# Shaping a minibinder against a hemerythrin-like protein

The surface this binder covers is almost entirely helical, a stretch where leucine, isoleucine and methionine lie among serines, histidines and charged side chains. It belongs to a hemerythrin-like domain-containing protein from Chloroflexota, and the sequence here may be just one domain of it.

Target sequence: MAQHRHEMYRPIHKAIRHMMYTTAHDLSVADFQGKRSADGALASLESTISLLVLRAGHEEEYVQIALEERPPRFIESFEKDHGNDELVYAQLRKLSSEVGNASGERKSELGNEIYDIYNQFAGIYVEHLYRRSMNCSRHCGTTLPTRNLALSTEPCRPA

The 77-residue minibinder meets this surface mainly with its second and fourth helices.

Starting binder sequence: GEIKERFDEFKEDGDSPYYDYLAVLGYFISESSPDNPMDEEDEKDLDEILEELLKSDDEEVRKQAEIFKKYREVRRQ

The predicted pose of the binder on its target:
Amino acid sequence: MAQHRHEMYRPIHKAIRHMMYTTAHDLSVADFQGKRSADGALASLESTISLLVLRAGHEEEYVQIALEERPPRFIESFEKDHGNDELVYAQLRKLSSEVGNASGERKSELGNEIYDIYNQFAGIYVEHLYRRSMNCSRHCGTTLPTRNLALSTEPCRPA
Amino acid sequence: GEIKERFDEFKEDGDSPYYDYLAVLGYFISESSPDNPMDEEDEKDLDEILEELLKSDDEEVRKQAEIFKKYREVRRQ
Repeated sequence: MAQHRHEMYRPIHKAIRHMMYTTAHDLSVADFQGKRSADGALASLESTISLLVLRAGHEEEYVQIALEERPPRFIESFEKDHGNDELVYAQLRKLSSEVGNASGERKSELGNEIYDIYNQFAGIYVEHLYRRSMNCSRHCGTTLPTRNLALSTEPCRPA
Repeated sequence: GEIKERFDEFKEDGDSPYYDYLAVLGYFISESSPDNPMDEEDEKDLDEILEELLKSDDEEVRKQAEIFKKYREVRRQ
């Protein structure tokens, strides 16, 4: 039932938030001129990004099923948010790939750039994840487990 | 242990349990450190689960399992 499905997402959302906060911390404290320190932070980052990419693909599948029941404006908003996230992932991966061959000073600059971009993205992502959890739990008897529903400012409404 | 119990719960409830369980695996790995190590039973369970995921028919699940395996080695240090 809808309440049971919301409860299934609660531990998953906590897990995602925890990974994202750990990555932000690791990036903030890492010494990118130290290979071991940088590799540790970048491993944390790749683990988080790859998981978010994998989950985005799964959510896209759910949205395709739900598109037959949703208005076109809702579909357009989902596609825009999905595209924006992919640009951030690509940028972070590109910067990460440059660290190994960079000069010492450039390694530190890359670390700062990666942290700033990731932290800004994480703040937005975590807020959207939190809003979806609250809105769907309180206002919708039946819910689609989609990020689009949580990213919309419109609460679930009875017909 | 707890990792195995969570894995079994998600396998019962989902068509694609790897999506749900992958986030929980990431959580357990990211929480661990030399100052807060996983106990021996959870370490063994994680080894077995990762080996199972590395054999998945789904290439994306296999890739994620490899990434988690590397991340776990980093967290142990």

Every structure and binding change below is a computational prediction, not an observation. Each candidate makes one swap in the baseline, meaning the best design so far, and is compared with it.

## The loop after helix 1 and the end of helix 4

Binder D15 sits in the loop after helix 1, with no lasting contact with the target. How would binding shift with D15→G? It would probably not shift, according to the prediction. Glycine makes no stable contact either, and binder Y71 loses its hydrogen bond to target S44 at no apparent cost. The baseline keeps D15.

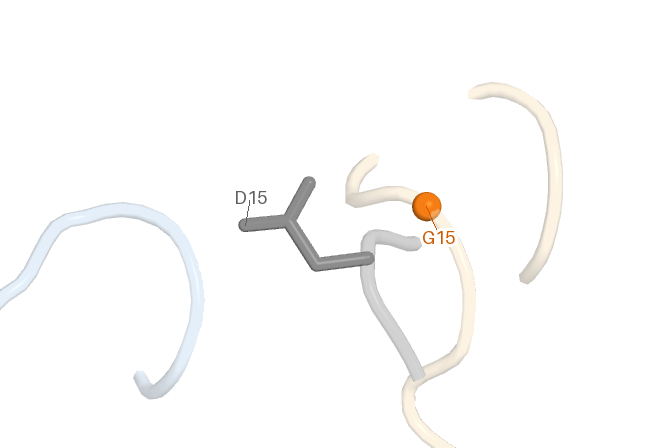
D15→G has no target residue near enough to draw; close-ups show the old side chain in gray, the new one in orange and target residues in blue. In every panel, a dashed line is a polar contact in that particular model; the description keeps to bonds found in a majority of the models.

On helix 4, binder R75 forms a salt bridge with target D26. Is binding impaired by R75→K? No, it is predicted to be preserved. The binder shifts position, and the shorter lysine finds no steady partner despite keeping the charge. The salt bridge seems dispensable here, but with nothing gained, R75 stays.

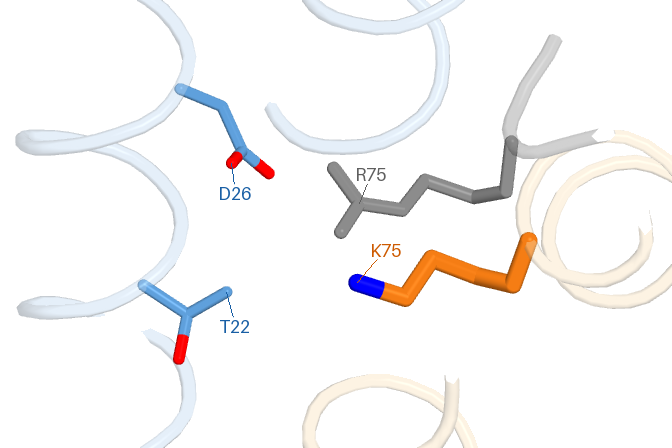
R75→K, with target T22 and D26.

Back in the loop, binder D13 just grazes target M8. Tighter or looser binding after D13→E? Neither, really, as modelled. The binder settles differently, and glutamate holds no consistent contact, so its extra length appears to offer nothing. The starting design remains the baseline.

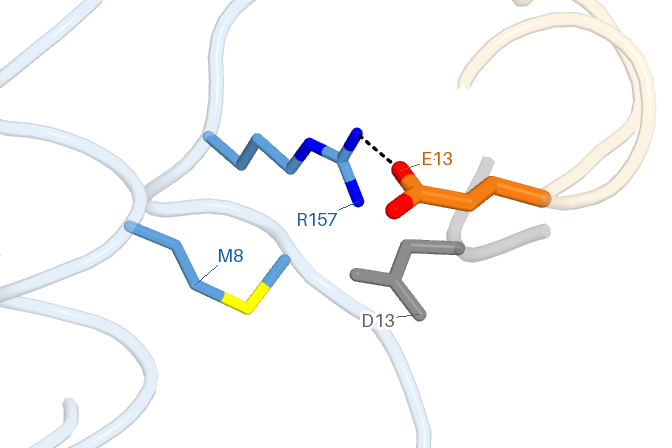
D13→E, with target M8 and R157.

## Along helices 1 and 2

Binder E31, on helix 2, brushes target H18. With E31→K, is binding tightened or loosened? Tightened, by the look of the prediction. Lysine still only brushes H18, and binder Y71 loses its hydrogen bond to target S44, so the contacts do not explain the gain. Reversing a charge on this acidic binder may improve its longer-range electrostatics. K31 is carried forward in the new baseline.

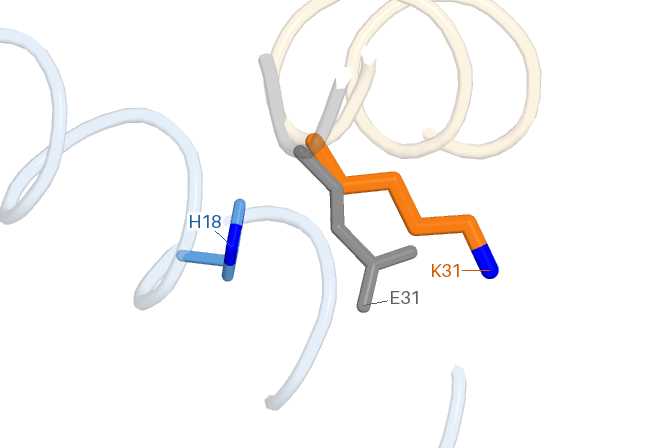
E31→K, beside target H18.

Binder F10, on helix 1, rests against target P11 and I12. If the budget covers only improvements, does F10→L qualify? It doesn't; predicted binding goes down. Leucine keeps target I12 but trades P11 for M8. Both side chains are hydrophobic, so the broad aromatic ring probably just fits this patch better.

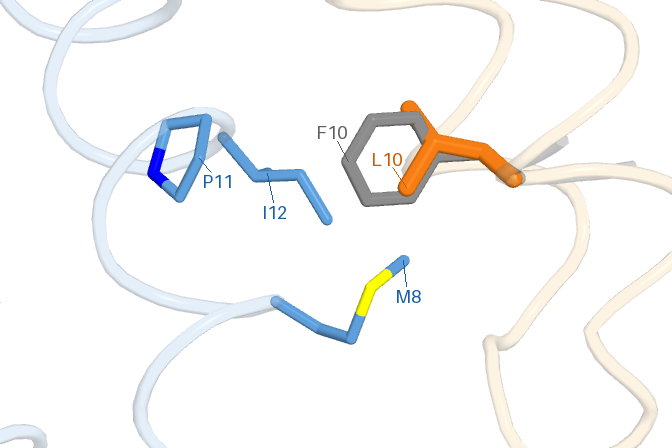
F10→L, with target M8, P11 and I12.

Binder G26, on helix 2, makes only glancing contact with target M19. Does G26→L hurt binding? Yes, and the predicted loss is large. Leucine reaches target M19, S47 and L51, but the binder moves. Binder Y19 and Q77 gain hydrogen bonds to target H58 and R36, while binder Q64 loses its bond to the target's L51 backbone and binder V74 leaves target A43. Glycine likely lets the helices sit close, and leucine may wedge them out of place.

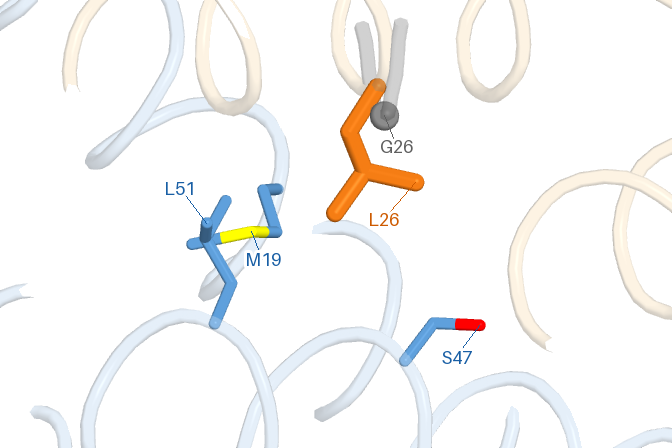
G26→L, with target M19, S47 and L51.

## The C-terminal end and the loop

Binder R75 still pairs with target D26. How would binding shift with R75→Y? It would likely weaken, the model says. Tyrosine has no stable contact, and neighboring binder V74 slides from target A43 to D39. Since lysine loses the salt bridge harmlessly in the earlier baseline, the cost may come from the bulky ring or from removing positive charge near an acidic patch.

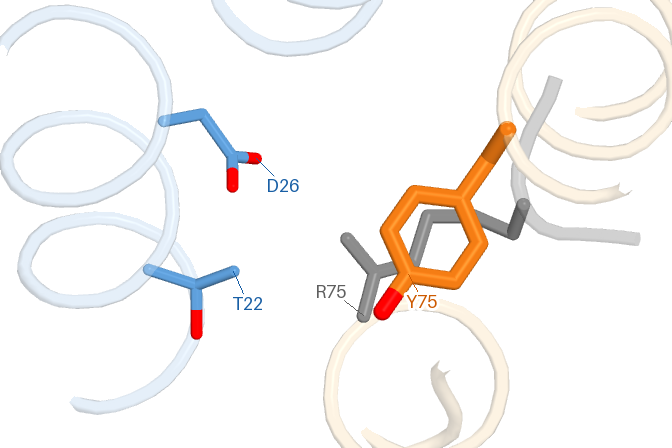
R75→Y, with target T22 and D26.

In this baseline, the binder's loop residue D15 lightly touches target Y9. Is binding impaired by D15→L? Yes, impaired in the prediction. Leucine leans against target R147, and binder F68 picks up target M19. Those additions do not explain a loss, though a greasy side chain may be poorly suited to a loop position that is probably exposed to water.

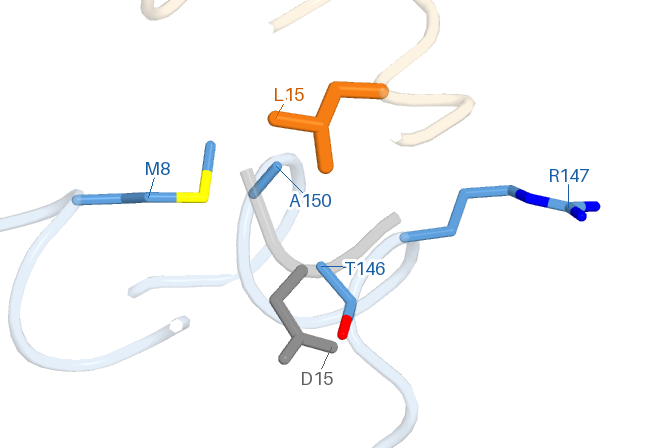
D15→L, with the old binder laid onto the new pose and target M8, T146, R147 and A150 drawn.

Tighter or looser binding after R75→P, which replaces the binder's salt-bridge partner for target D26? Far looser, as computed. Proline only skims target R36 and G40. Besides lacking a charge, it cannot donate a backbone hydrogen bond, so it may distort the end of helix 4 in a way lysine and tyrosine do not.

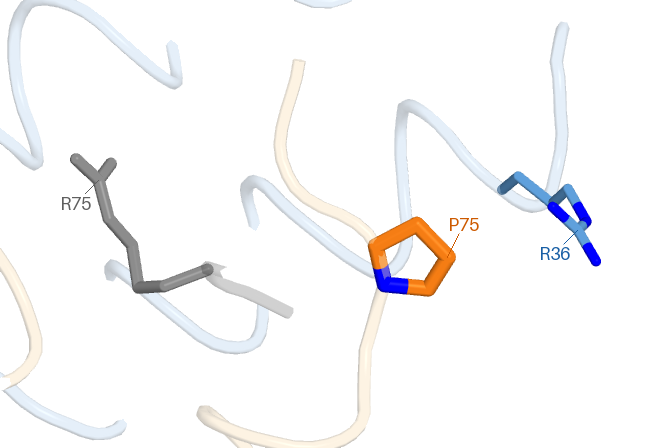
R75→P, with the old binder laid onto the new pose and target R36 drawn.

The binder's terminal residue, Q77, makes a backbone hydrogen bond to target R36. With Q77→L, is binding tightened or loosened? Loosened, going by the model. The bond disappears, leaving only a faint contact with R36. A side chain can influence where its backbone lies, and polar glutamine may hold this tail in a more useful position.

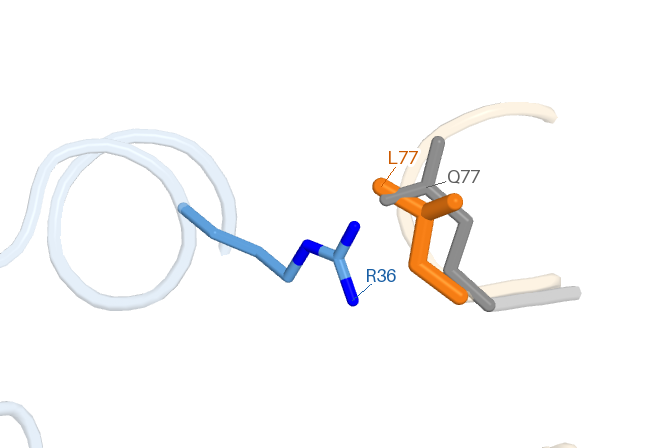
Q77→L, beside target R36.

Binder D13 still grazes target M8, now with K31 in the baseline. On a budget reserved for improvements, does D13→E qualify here? It doesn't; computed binding drops. Glutamate sits more fully against M8, which leaves the loss unexplained. The same swap is neutral in the starting design, a hint that its effect depends on the surrounding sequence.

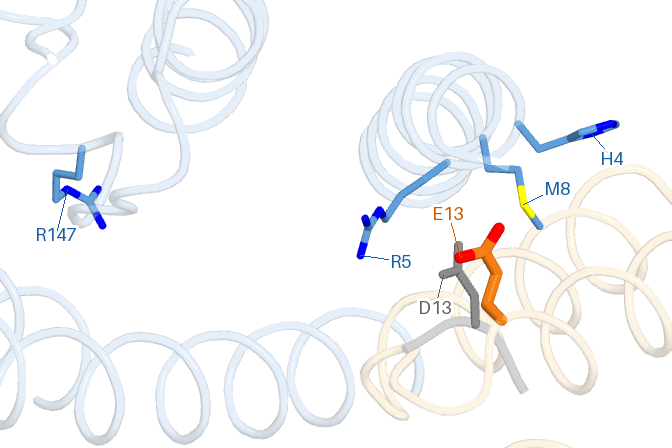
D13→E, with target H4, R5, M8 and R147.

## The middle of helix 4 and the loop

Binder I67, on helix 4, lies against target E46 and S47. Does I67→H hurt binding? Yes, it is predicted to hurt. Histidine hydrogen-bonds to target E46 and trades S47 for S50, while binder D15 gains a salt bridge to target R5. The new polar bonds may not repay the cost of shedding water and losing isoleucine's compact, nonpolar fit.

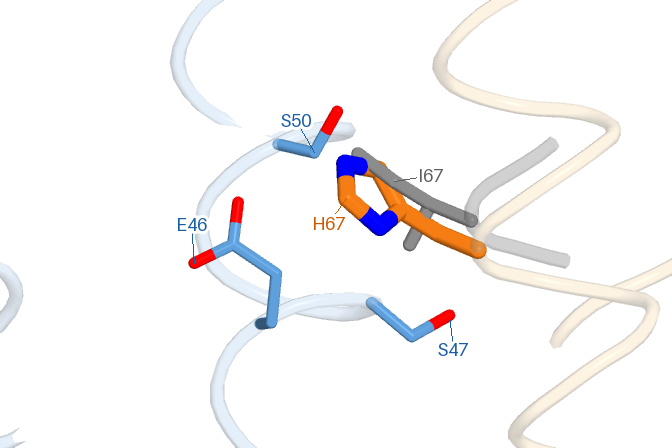
I67→H, with target E46, S47 and S50.

Binder D15 has only its faint contact with target Y9. How would binding shift with D15→I in the loop? It is expected to weaken. Isoleucine finds no steady partner, although binder Y19 and Y71 gain hydrogen bonds to target H58 and S44, and binder F68 meets target M19. With glycine tolerated earlier and both leucine and isoleucine unfavorable, this position seems to resist hydrophobic bulk more than it needs aspartate.

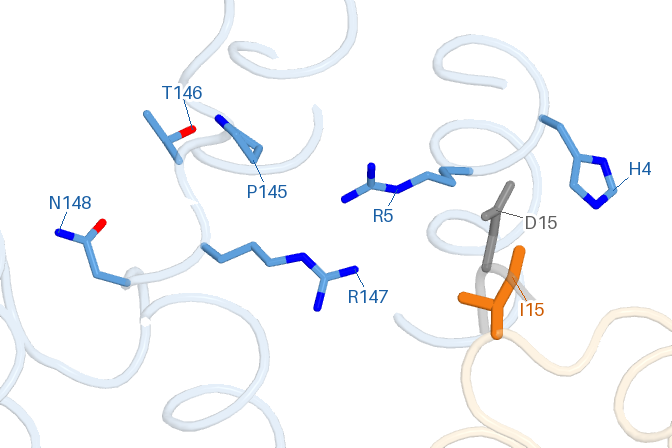
D15→I, with target H4, R5, P145, T146, R147 and N148.

Is binding impaired by I67→W, where the binder's isoleucine meets target E46 and S47? Yes, severely, in the model. Tryptophan keeps both neighbors, adds target A43 and makes a backbone hydrogen bond to S47. But binder Y71 and V74 both lose A43. The large ring appears to win its place at the expense of the rest of helix 4.

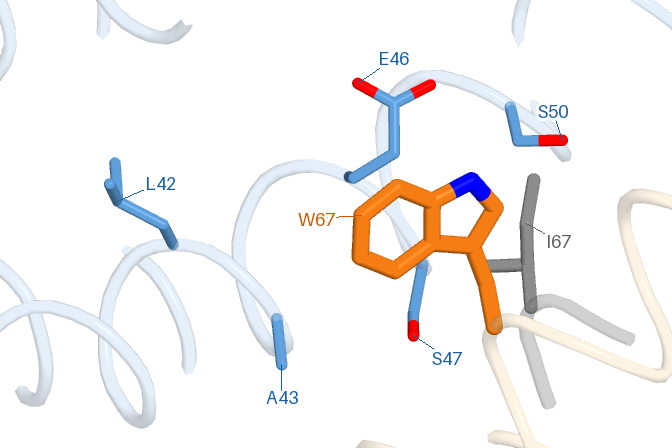
I67→W, with target L42, A43, E46, S47 and S50.

## The face of helix 2 and its neighbors

Binder S30, on helix 2, hydrogen-bonds to target H18 and sits against T22. Tighter or looser binding after S30→T? Looser, by prediction. Threonine keeps both contacts. Binder A23 and F68 gain contacts with target I16 and M19, and binder Y71 recovers its bond to target S44. However, binder V74 leaves target G40, and binder R75 loses its salt bridge. The added methyl group may nudge the whole interface into a poorer fit.

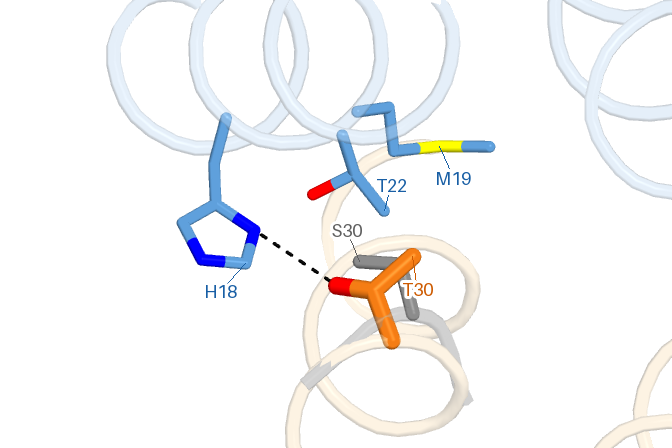
S30→T, with target H18, M19 and T22.

On helix 4, binder Q64 nestles against target S50 and L51, hydrogen-bonding to S50 and the L51 backbone. With Q64→F, is binding tightened or loosened? Loosened, as modelled. Phenylalanine covers target S50, L51 and L54 but makes neither bond, and binder E60 loses L54. New packing by binder A23, I67 and F68 does not compensate, which suggests that glutamine's polar bonds matter more than added hydrophobic surface.

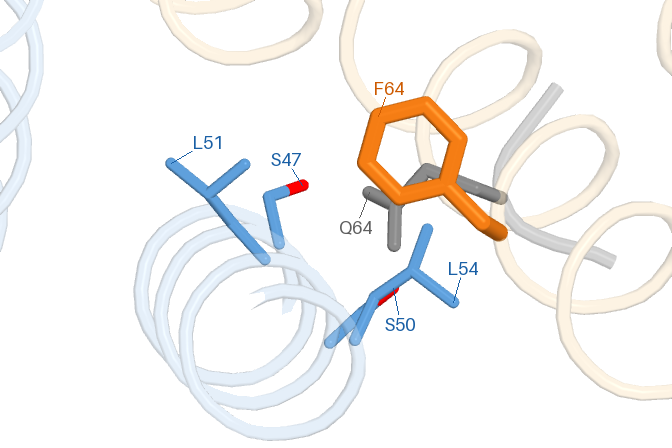
Q64→F, with target S47, S50, L51 and L54.

Binder A23, on helix 2, is in light contact with target A15, I16, M19 and L51. If only improvements make the budget, does A23→T qualify? It qualifies; predicted binding goes up. Threonine fits against target I12 and L51 and hydrogen-bonds to target R55, while binder K31 settles onto target H18. Its methyl and hydroxyl groups likely suit a hydrophobic patch with an arginine at the rim. T23 joins the baseline.

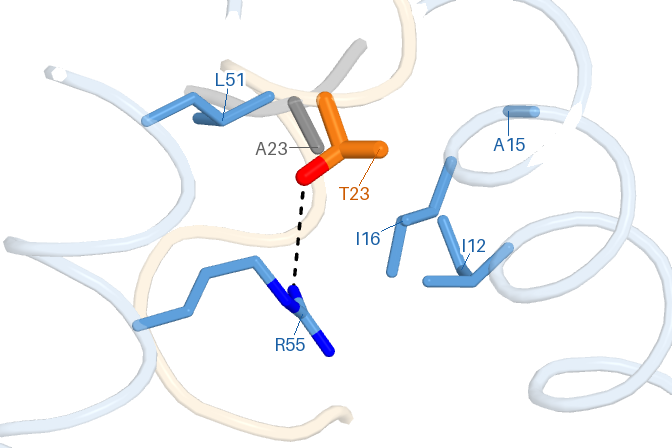
A23→T, with target I12, A15, I16, L51 and R55.

In the loop leading to helix 2, binder D13 now rests on target M8. Does D13→Y hurt binding? Yes, modelled binding suffers. Tyrosine leaves M8 to lie against target H4 and hydrogen-bond to it, and binder K31 loses its hold on target H18. Glutamate brings no gain here either, so a longer reach seems unhelpful.

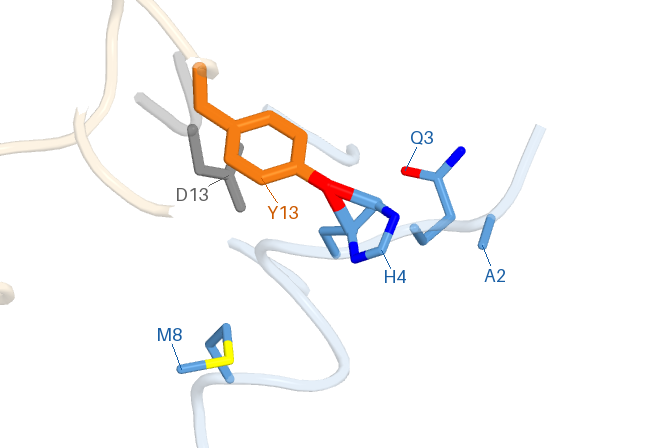
D13→Y, with target A2, Q3, H4 and M8.

## The interface as a whole

The best design carries E31→K and A23→T. It is predicted to bind far better than the starting design, and its interface is modelled with confidence.

Final binder sequence: GEIKERFDEFKEDGDSPYYDYLTVLGYFISKSSPDNPMDEEDEKDLDEILEELLKSDDEEVRKQAEIFKKYREVRRQ

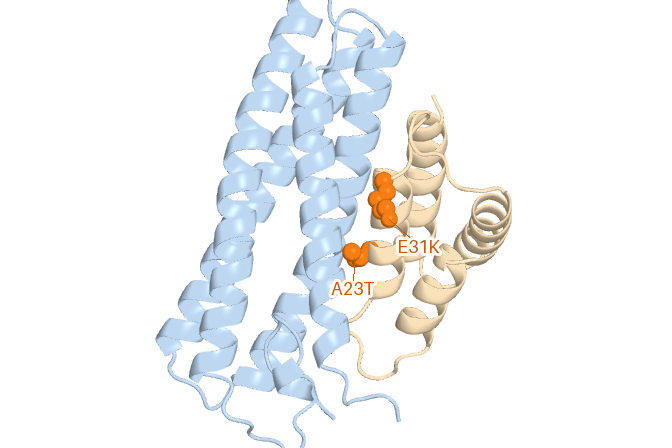
The whole final complex, with the target in pale blue, the binder in pale orange and the side chains that differ from the start as orange spheres.

On binder helix 2, the predictions favor small, closely fitted residues: threonine at 23 to reach target I12, L51 and R55, glycine at 26, and serine at 30 to bond with target H18. Lysine is preferred to glutamate at 31. On helix 4, they favor a hydrogen-bonding glutamine at 64 for target S50, a compact hydrophobe at 67, and a positive residue at 75 near target D26. Toward the edges, they favor aromatic F10, short D13 and polar Q77.

Other binder residues support the modelled interface but go untested. Y18 and Y19 meet target H58, D20 pairs with target R55, Y27 covers target A15 and H18, and E60, F68, Y71 and V74 line the target helix running through G40 and L54.

The predictions argue against bulk at binder position 26, rings at 64 or 67, tyrosine or proline at 75, and large hydrophobes at 15 or 77. Extra contacts alone are a poor guide on this target: the model favors side chains that match the local chemistry while leaving their neighbors seated.